The target was Immunity protein 51 from Streptomycetaceae.

Target sequence: MSDPSALAPFHLDETGEPEPSYCLYLFDGDMEQVADVFEEHNAESHGHGWEGLAESLVSSRMPGRADKLHFGSEAGTFVVSSSDLEALTDLAVLLHSAFHNRELLSRYILTADPRFLDR

Starting minibinder: MEIKYYNLKLTEKQKKEIEEIAKEIEKIWVKLLEELKRKPGLGKPFTLFKKDGKIVISVPKLDEKRGPLYDFNIVRKNGKTPYIFHLTFKL

Here is the predicted structure of the unmutated complex.
């Protein structure tokens, strides 16, 4: 059993049988802990903001894997579904690192591709 | 009521099961709304227990941009993969 606290506050759940699939998500209440970092850069925050950031990071740091990730966030919940656990876990690690490092998060937001995250 | 599914490759039987669960949540919505109003910091998940498992519900912070009444549900059944879905209610 993987250690779910290793990605806190992100959740990574197995969501399919017999074919495995997975869901990575972050709730609005936890996003508020760092929402001011997005706001300082005039970036959309919360679910759509995290989705835009995630899409930018996938494009720049995970080339060729975007087709494996299915974004469907709402304002209150960042959500990504995938059958590729390795891809989803790699994304989760990038986002978890940014969540817990305000300087890194700021840098990721500032350098985000404007196609995905409008500032 | 609208349902957005996050489990990939759900069968029609599984979608119908989620729809029945969603109807049950809607029936108790007034009580859920009362509980949420008494818990500042909406948008954090809380758990309701039902006989056949638990339901984790998250309601975003209520503001003009996000709308007042929707939730994200995780329904866990003993020894089974959870259903993950988003319900949208209005009034």
């Amino acid at each position: 059993m993987s250690d779910p606290s290793a990605l806190a506050p992100f959740h990574l759940d197995e969501t399919g049988e017999p074919e495995p699939s997975y869901c990575l998500y972050l709730f609005d209440g936890d996003m508020e802990q760092v929402a001011d970092v997005f706001e300082e850069h005039n970036a959309e925050s919360h679910g759509h903001g995290w989705e835009g950031l995630a899409e930018s990071l996938v494009s720049s740091r995970m080339p060729g894997r975007a087709d494996k990730l299915h974004f469907g966030s709402e304002a209150g919940t960042f959500v990504v579904s995938s059958s590729d656990l390795e891809a989803l876990t790699d994304l989760a690690v990038l986002l978890h690192s940014a969540f817990h490092n305000r300087e890194l998060l700021s840098r990721y937001i500032l350098t985000a591709d404007p196609r995905f995250l409008d500032r | 009521m609208e349902i957005k599914y996050y489990n990939l490759k759900l069968t029609e039987k599984q979608k119908k099961e989620i729809e029945e669960i969603a109807k049950e949540i809607e029936k108790i919505w007034v009580k859920l709304l009362e509980e949420l109003k008494r818990k500042p910091g909406l948008g954090k998940p809380f758990t309701l227990f039902k006989k056949d498992g638990k339901i984790v519900i998250s309601v975003p912070k209520l503001d003009e941009k996000r709308g007042p009444l929707y939730d994200f549900n995780i329904v866990r059944k003993n020894g089974k993969t959870p259903y993950i879905f988003h319900l949208t209610f209005k009034l």

All structures and binding changes described here were predicted by computer, and none was measured in the lab.

The K37Y+K39R variant was predicted to engage the target far less strongly than its parent, the starting design. Neither binder lysine, K37 in helix 1 or K39 in a loop, had a steady target contact, so the contacts did not explain why the variant could not be placed reliably.

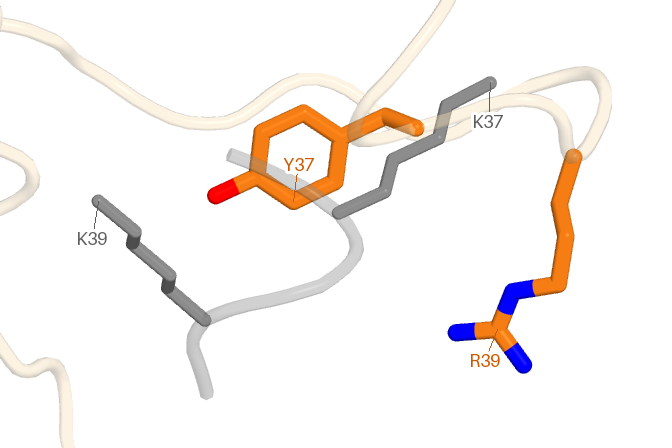
K37Y+K39R overlaid on the parent's pose, with old side chains gray, new ones orange and no target residue (otherwise blue) near enough to draw. Only one of the repeated predictions is pictured each time, with dashes for its possible hydrogen bonds; the description keeps to bonds found in a majority of the models.

F72Q+I84W+H86K was likely a large setback. In the parent, F72 on strand 4 sat against target Y25, F27, T77 and V79, while on strand 5, I84 met target T15 and C23 and H86 met target E74. No dependable complex emerged. Polar glutamine may suit that largely hydrophobic patch poorly, though any of the swaps could have contributed.

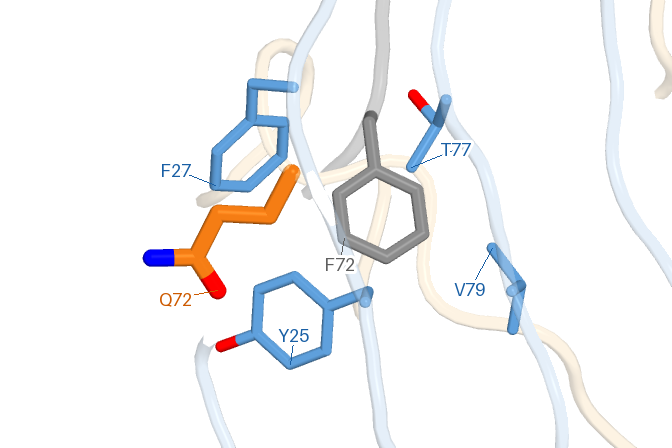
F72Q with target Y25, F27, T77 and V79.

The P68S+H86A variant was modelled as binding much less tightly than the parent, with no clear placement. Binder P68 on strand 4 had no lasting target contact, and alanine removed the H86 ring that lay against target E74. The two effects could not be separated.

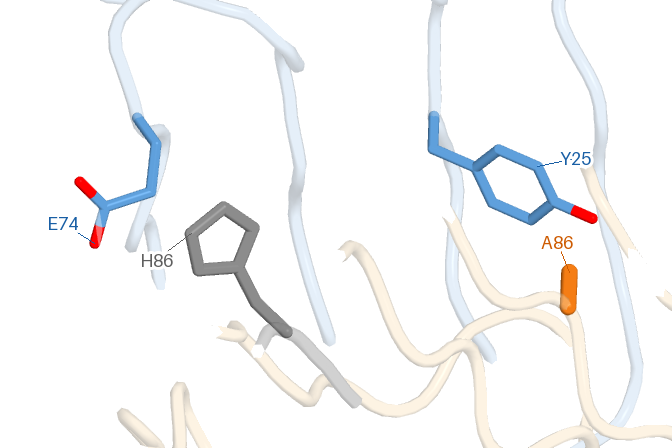
H86A overlaid on the parent's pose, with target Y25 and E74.

N7L+K9I+F72Q rendered the binder far less sticky in the prediction and left its position uncertain. In a binder loop, N7 had hydrogen-bonded to the backbone of target T15, and K9 had formed a salt bridge with target E19. Aliphatic side chains can do neither, and the F72 ring was again missing.

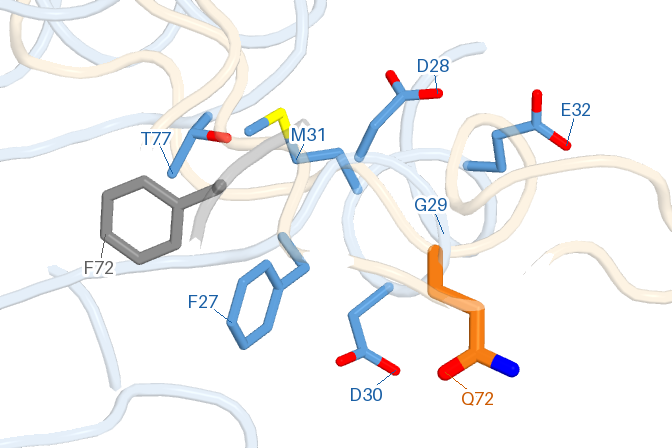
F72Q overlaid on the parent's pose, with target F27 through E32 and T77.

Relative to the parent, P45E+K61H+T81S greatly weakened the predicted association, leaving no trustworthy pose. Binder P45 had rested on target F27, K61 had paired with target E32, and T81 had lain along target T15 to E17. A charge beside the aromatic ring, a lost salt bridge or the missing threonine methyl could each have mattered.

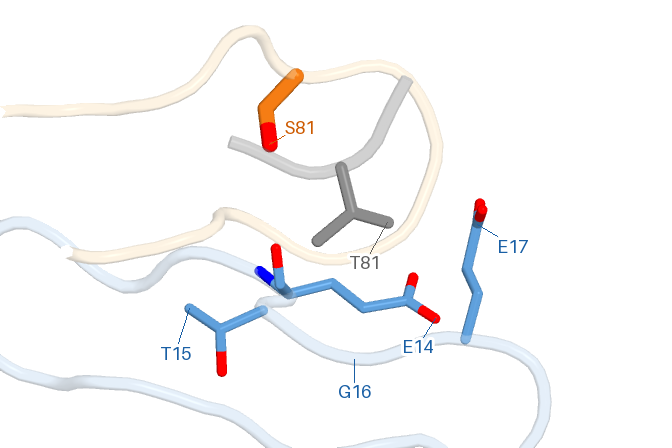
T81S overlaid on the parent's pose, with target E14, T15, G16 and E17.

With K39R+I57E+H86A, predicted engagement intensified greatly, and this variant became the parent. None of the new side chains held a steady target contact, and A86 gave up the packing on target E74. On binder strand 3, S58 and P60 lost their contacts, while V59 reached target F27 and K61 gained target A75 and a salt bridge to target D28. Binder K4 lost its hydrogen bond to target G72.

A reseating of strand 3 may explain the gain. I57E lay on that strand and was the only swap not already seen in a losing variant, but it was never tested alone.

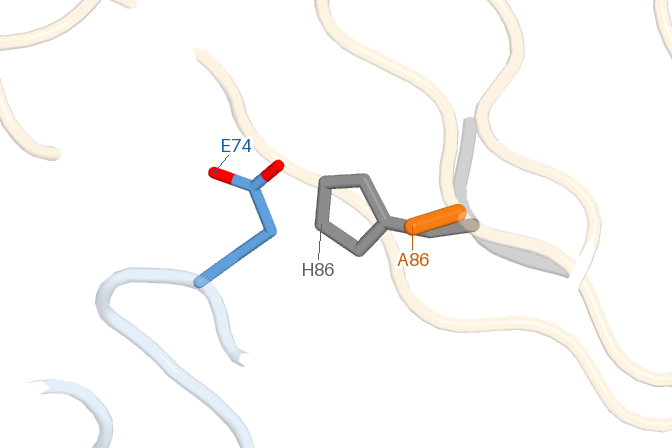
H86A with target E74.

The Y6L+P68S variant was predicted to engage the target more strongly than the parent did, and both swaps were carried forward. In its loop, binder L6 kept the packing on target G72 and V79 and the backbone hydrogen bond to target S81, losing only tyrosine's bond to the G72 backbone. Leucine may fit this spot more neatly, although binder S68, with no steady contact, could have acted indirectly.

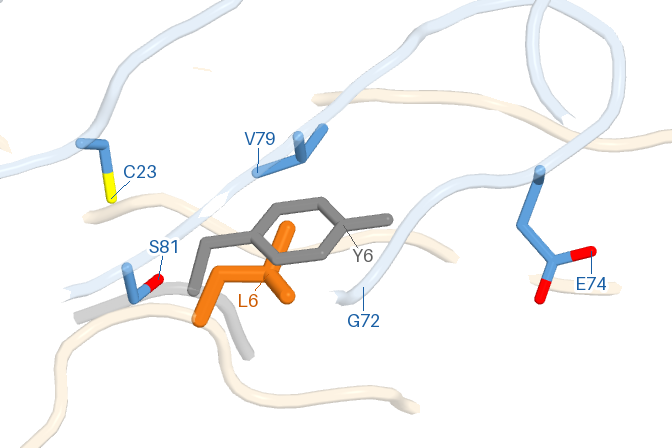
Y6L with target C23, G72, E74, V79 and S81.

K61H+D63Y+T81K was likely a setback. On strand 3, H61 replaced the salt bridge to target D28 with a hydrogen bond, and Y63 settled against target A75. Binder K81 gained a salt bridge to target E14. The added contacts apparently did not make up for what the original lysine or threonine had supplied.

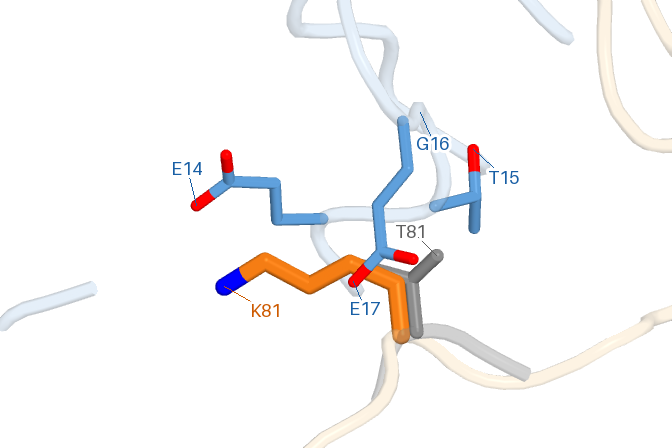
T81K with target E14, T15, G16 and E17.

The L6T+V59M variant was expected to bind far less tightly than the parent. Binder T6 kept the backbone bond to target S81 but left target G72 and V79 for C23. Binder M59 still touched target F27, while T81 lost target E14. Threonine may be too short and polar to fill leucine's place.

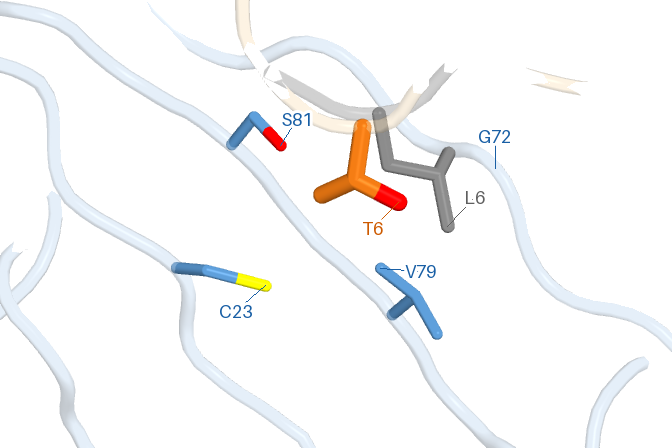
L6T with target C23, G72, V79 and S81.

L8N+P45E+T81L made the modelled binder much less sticky, and no convincing complex formed. Binder L8 had nestled among target S21, H70 and S81 to S83, P45 had covered target F27, and T81 had hydrogen-bonded to target E17. Each swap reversed the polar or nonpolar character of a loop contact, a plausible cause of the loss.

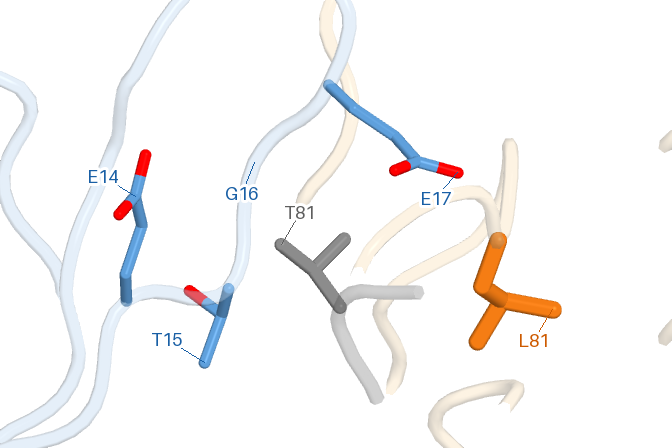
T81L overlaid on the parent's pose, with target E14 through E17.

Compared with the parent, L8F+K65R+F72H sharply weakened the computed association. Binder F8 retained only target H70 and S81. H72 hydrogen-bonded to target T77 but lost target Y25, F27 and V79, and binder L6 lost its hold on target G72 and S81. Binder position 65 had no steady contact either way. The new hydrogen bond seemed a poor trade for hydrophobic packing.

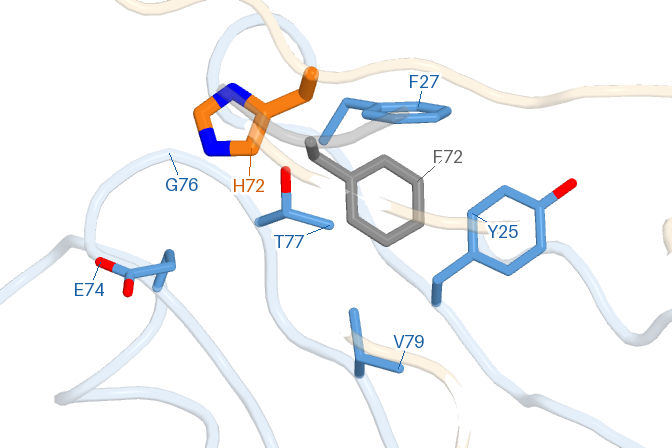
F72H with target Y25, F27, E74, G76, T77 and V79.

With L8I+F72K+K80E, predicted engagement waned steeply, and the binding mode was unresolved. Binder K80 had only grazed target E17. Lysine in place of the binder's F72 ring was the likelier problem, since burying a charge is costly, though isoleucine's different branching could also have disturbed the L8 site.

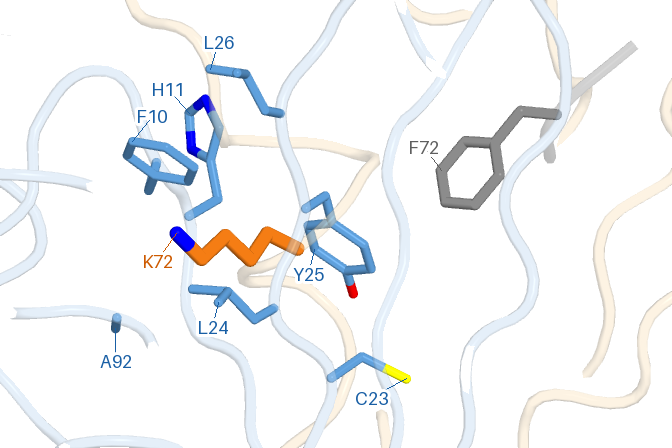
F72K overlaid on the parent's pose, with target F10, H11, C23 through L26 and A92.

The K4R+Y70R variant engaged the target far less strongly than the parent in the prediction. On strand 1, R4 gained hydrogen bonds to the backbone of target G72 and S73 and a salt bridge to target E74. On strand 4, R70 merely brushed E74, where tyrosine had packed. Losing that ring may have outweighed the new polar contacts.

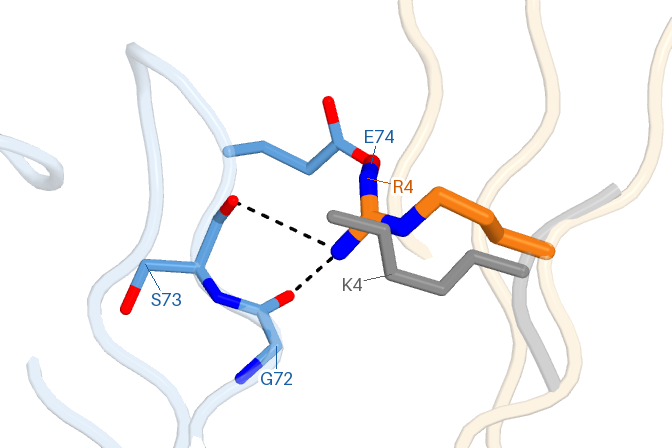
K4R with target G72, S73 and E74.

L6Q+T88Q was likely a major setback, and the variant found no settled position. Binder T88 on strand 5 had no regular target partner, so the simpler inference was that glutamine could not replace leucine's nonpolar contact with target G72 and V79.

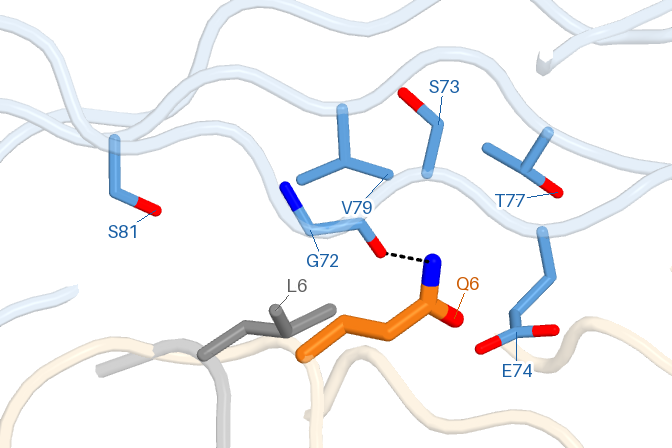
L6Q with target G72, S73, E74, T77, V79 and S81.

The K4Y+P45Q variant was computed to bind much less tightly than the parent and could not be positioned with confidence. Binder K4 had leaned on target G72, and P45 on target F27. Like glutamate earlier, glutamine lacks proline's rigid nonpolar ring, but neither replacement was tried alone.

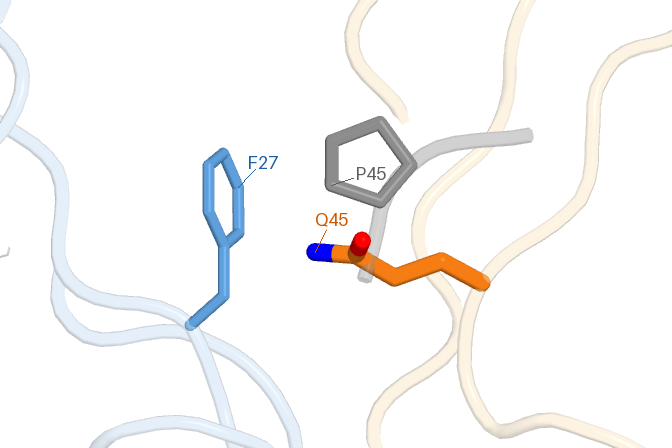
P45Q overlaid on the parent's pose, with target F27.

L6Y+W29Y left the binder far less sticky in the model. The pose shifted, the restored Y6 made no steady contact, and binder K4 came off target G72. Tyrosine had made contacts here in the starting design, so W29Y, in helix 1 and without target contacts, may have disturbed the binder's own packing.

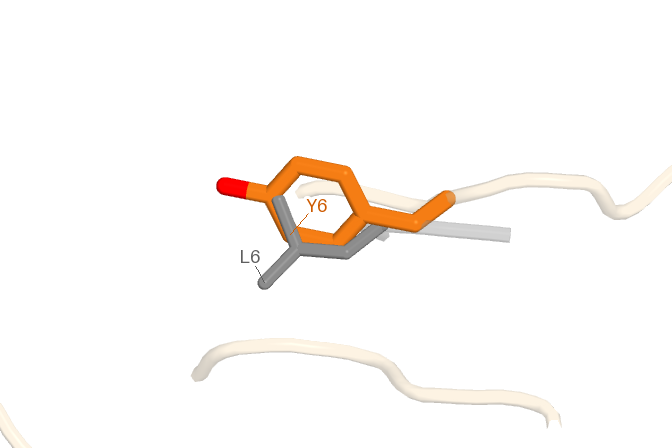
L6Y with the parent overlaid on the variant's pose and no target residue near enough to draw.

Relative to the parent, L42K+T47K+D71A greatly weakened the predicted association. Binder position 42 only skimmed target G29 before and after, and positions 47 and 71, on strands 2 and 4, had no steady contacts. Binder T81 lost target E14, but I74 gained target F27 and R76 gained target D13 and Y25. The contacts did not explain the drop.

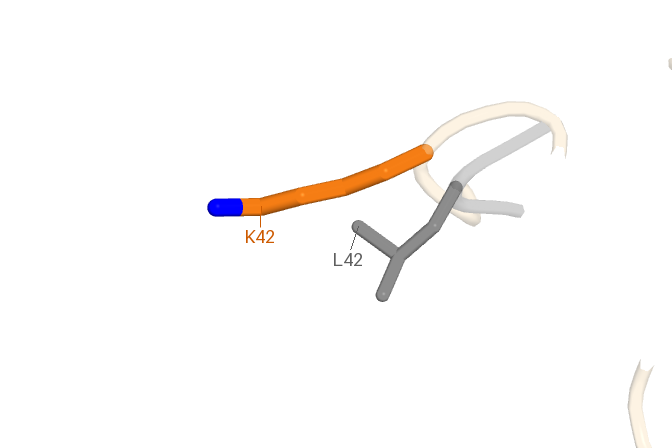
L42K, with no target residue near enough to draw.

With K61E+P82L, modelled engagement fell off sharply. Binder E61 lost all of lysine's contacts with target D28, A75 and G76, plausibly because the two acids repelled each other. In its loop, L82 reached target D13 and T15, but binder K4, N7 and L8 lost their contacts with target G72, T15 and S83, respectively.

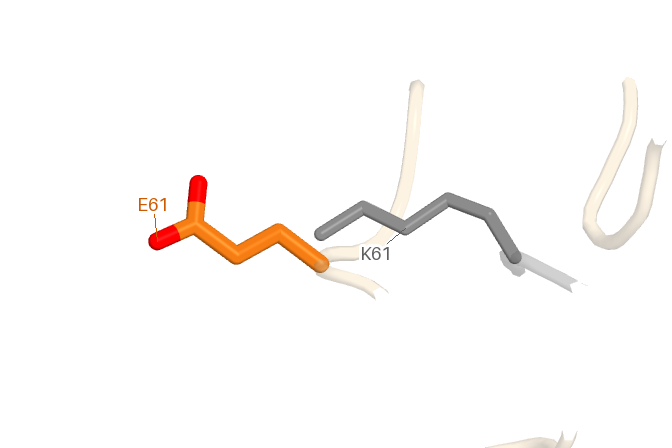
K61E with the parent overlaid on the variant's pose and no target residue near enough to draw.

The R66Q+Y70K+I84M variant was predicted to engage the target far less strongly than the parent did. Binder Q66 lost arginine's hydrogen bond and packing with target H48, K70 touched target A75 instead of E74, and M84 traded target T15 for C23. Binder F72 also slipped off target Y25, suggesting that the disturbance spread beyond the swapped positions.

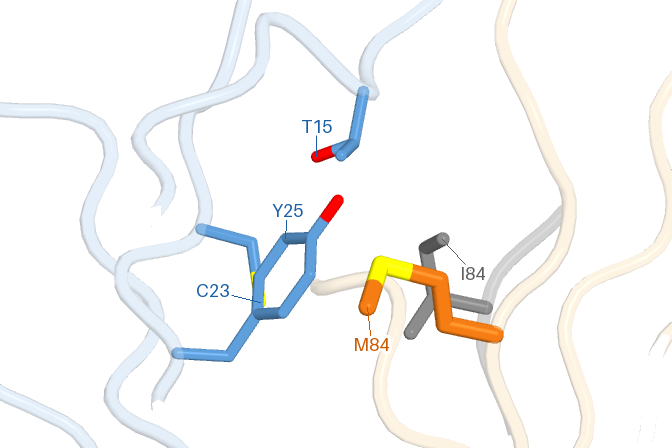
I84M with target T15, C23 and Y25.

The best design overall carried Y6L+K39R+I57E+P68S+H86A. It was predicted to bind far better than the start, with a confidently modelled interface.

Final sequence: MEIKYLNLKLTEKQKKEIEEIAKEIEKIWVKLLEELKRRPGLGKPFTLFKKDGKIVESVPKLDEKRGSLYDFNIVRKNGKTPYIFALTFKL

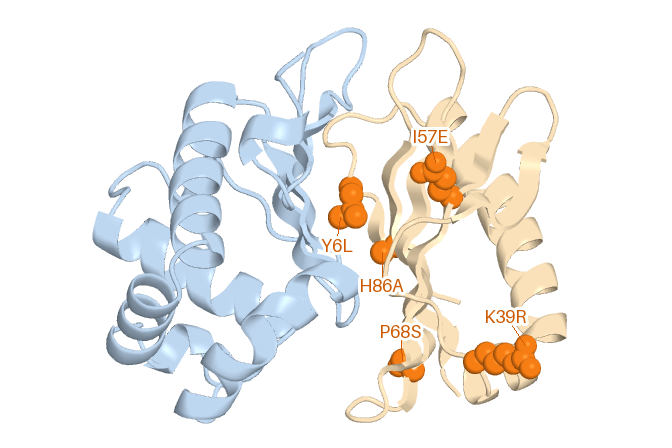
The final complex, with the target pale blue, the binder pale orange and side chains that differ from the start as orange spheres.

Because swaps always came in groups, the preferences at single positions remained inferences. The predictions favored nonpolar binder side chains at the main packing sites: F72 against target Y25, F27, T77 and V79, P45 and V59 on target F27, and I84 on target T15 and Y25. They also favored leucines at binder position 6, over target G72 and V79, and position 8, beside target H70 and S81.

Around these, the favored binder paired K61 with target D28 and K9 with target E19. It hydrogen-bonded through N7, R66 and T81 to target T15, H48 and E17, respectively, and kept aromatic Y70 against target E74. The predictions went against variants with polar or charged replacements at binder positions 6, 8, 45 and 72, an acid at 61, or new salt bridges gained at the expense of existing contacts.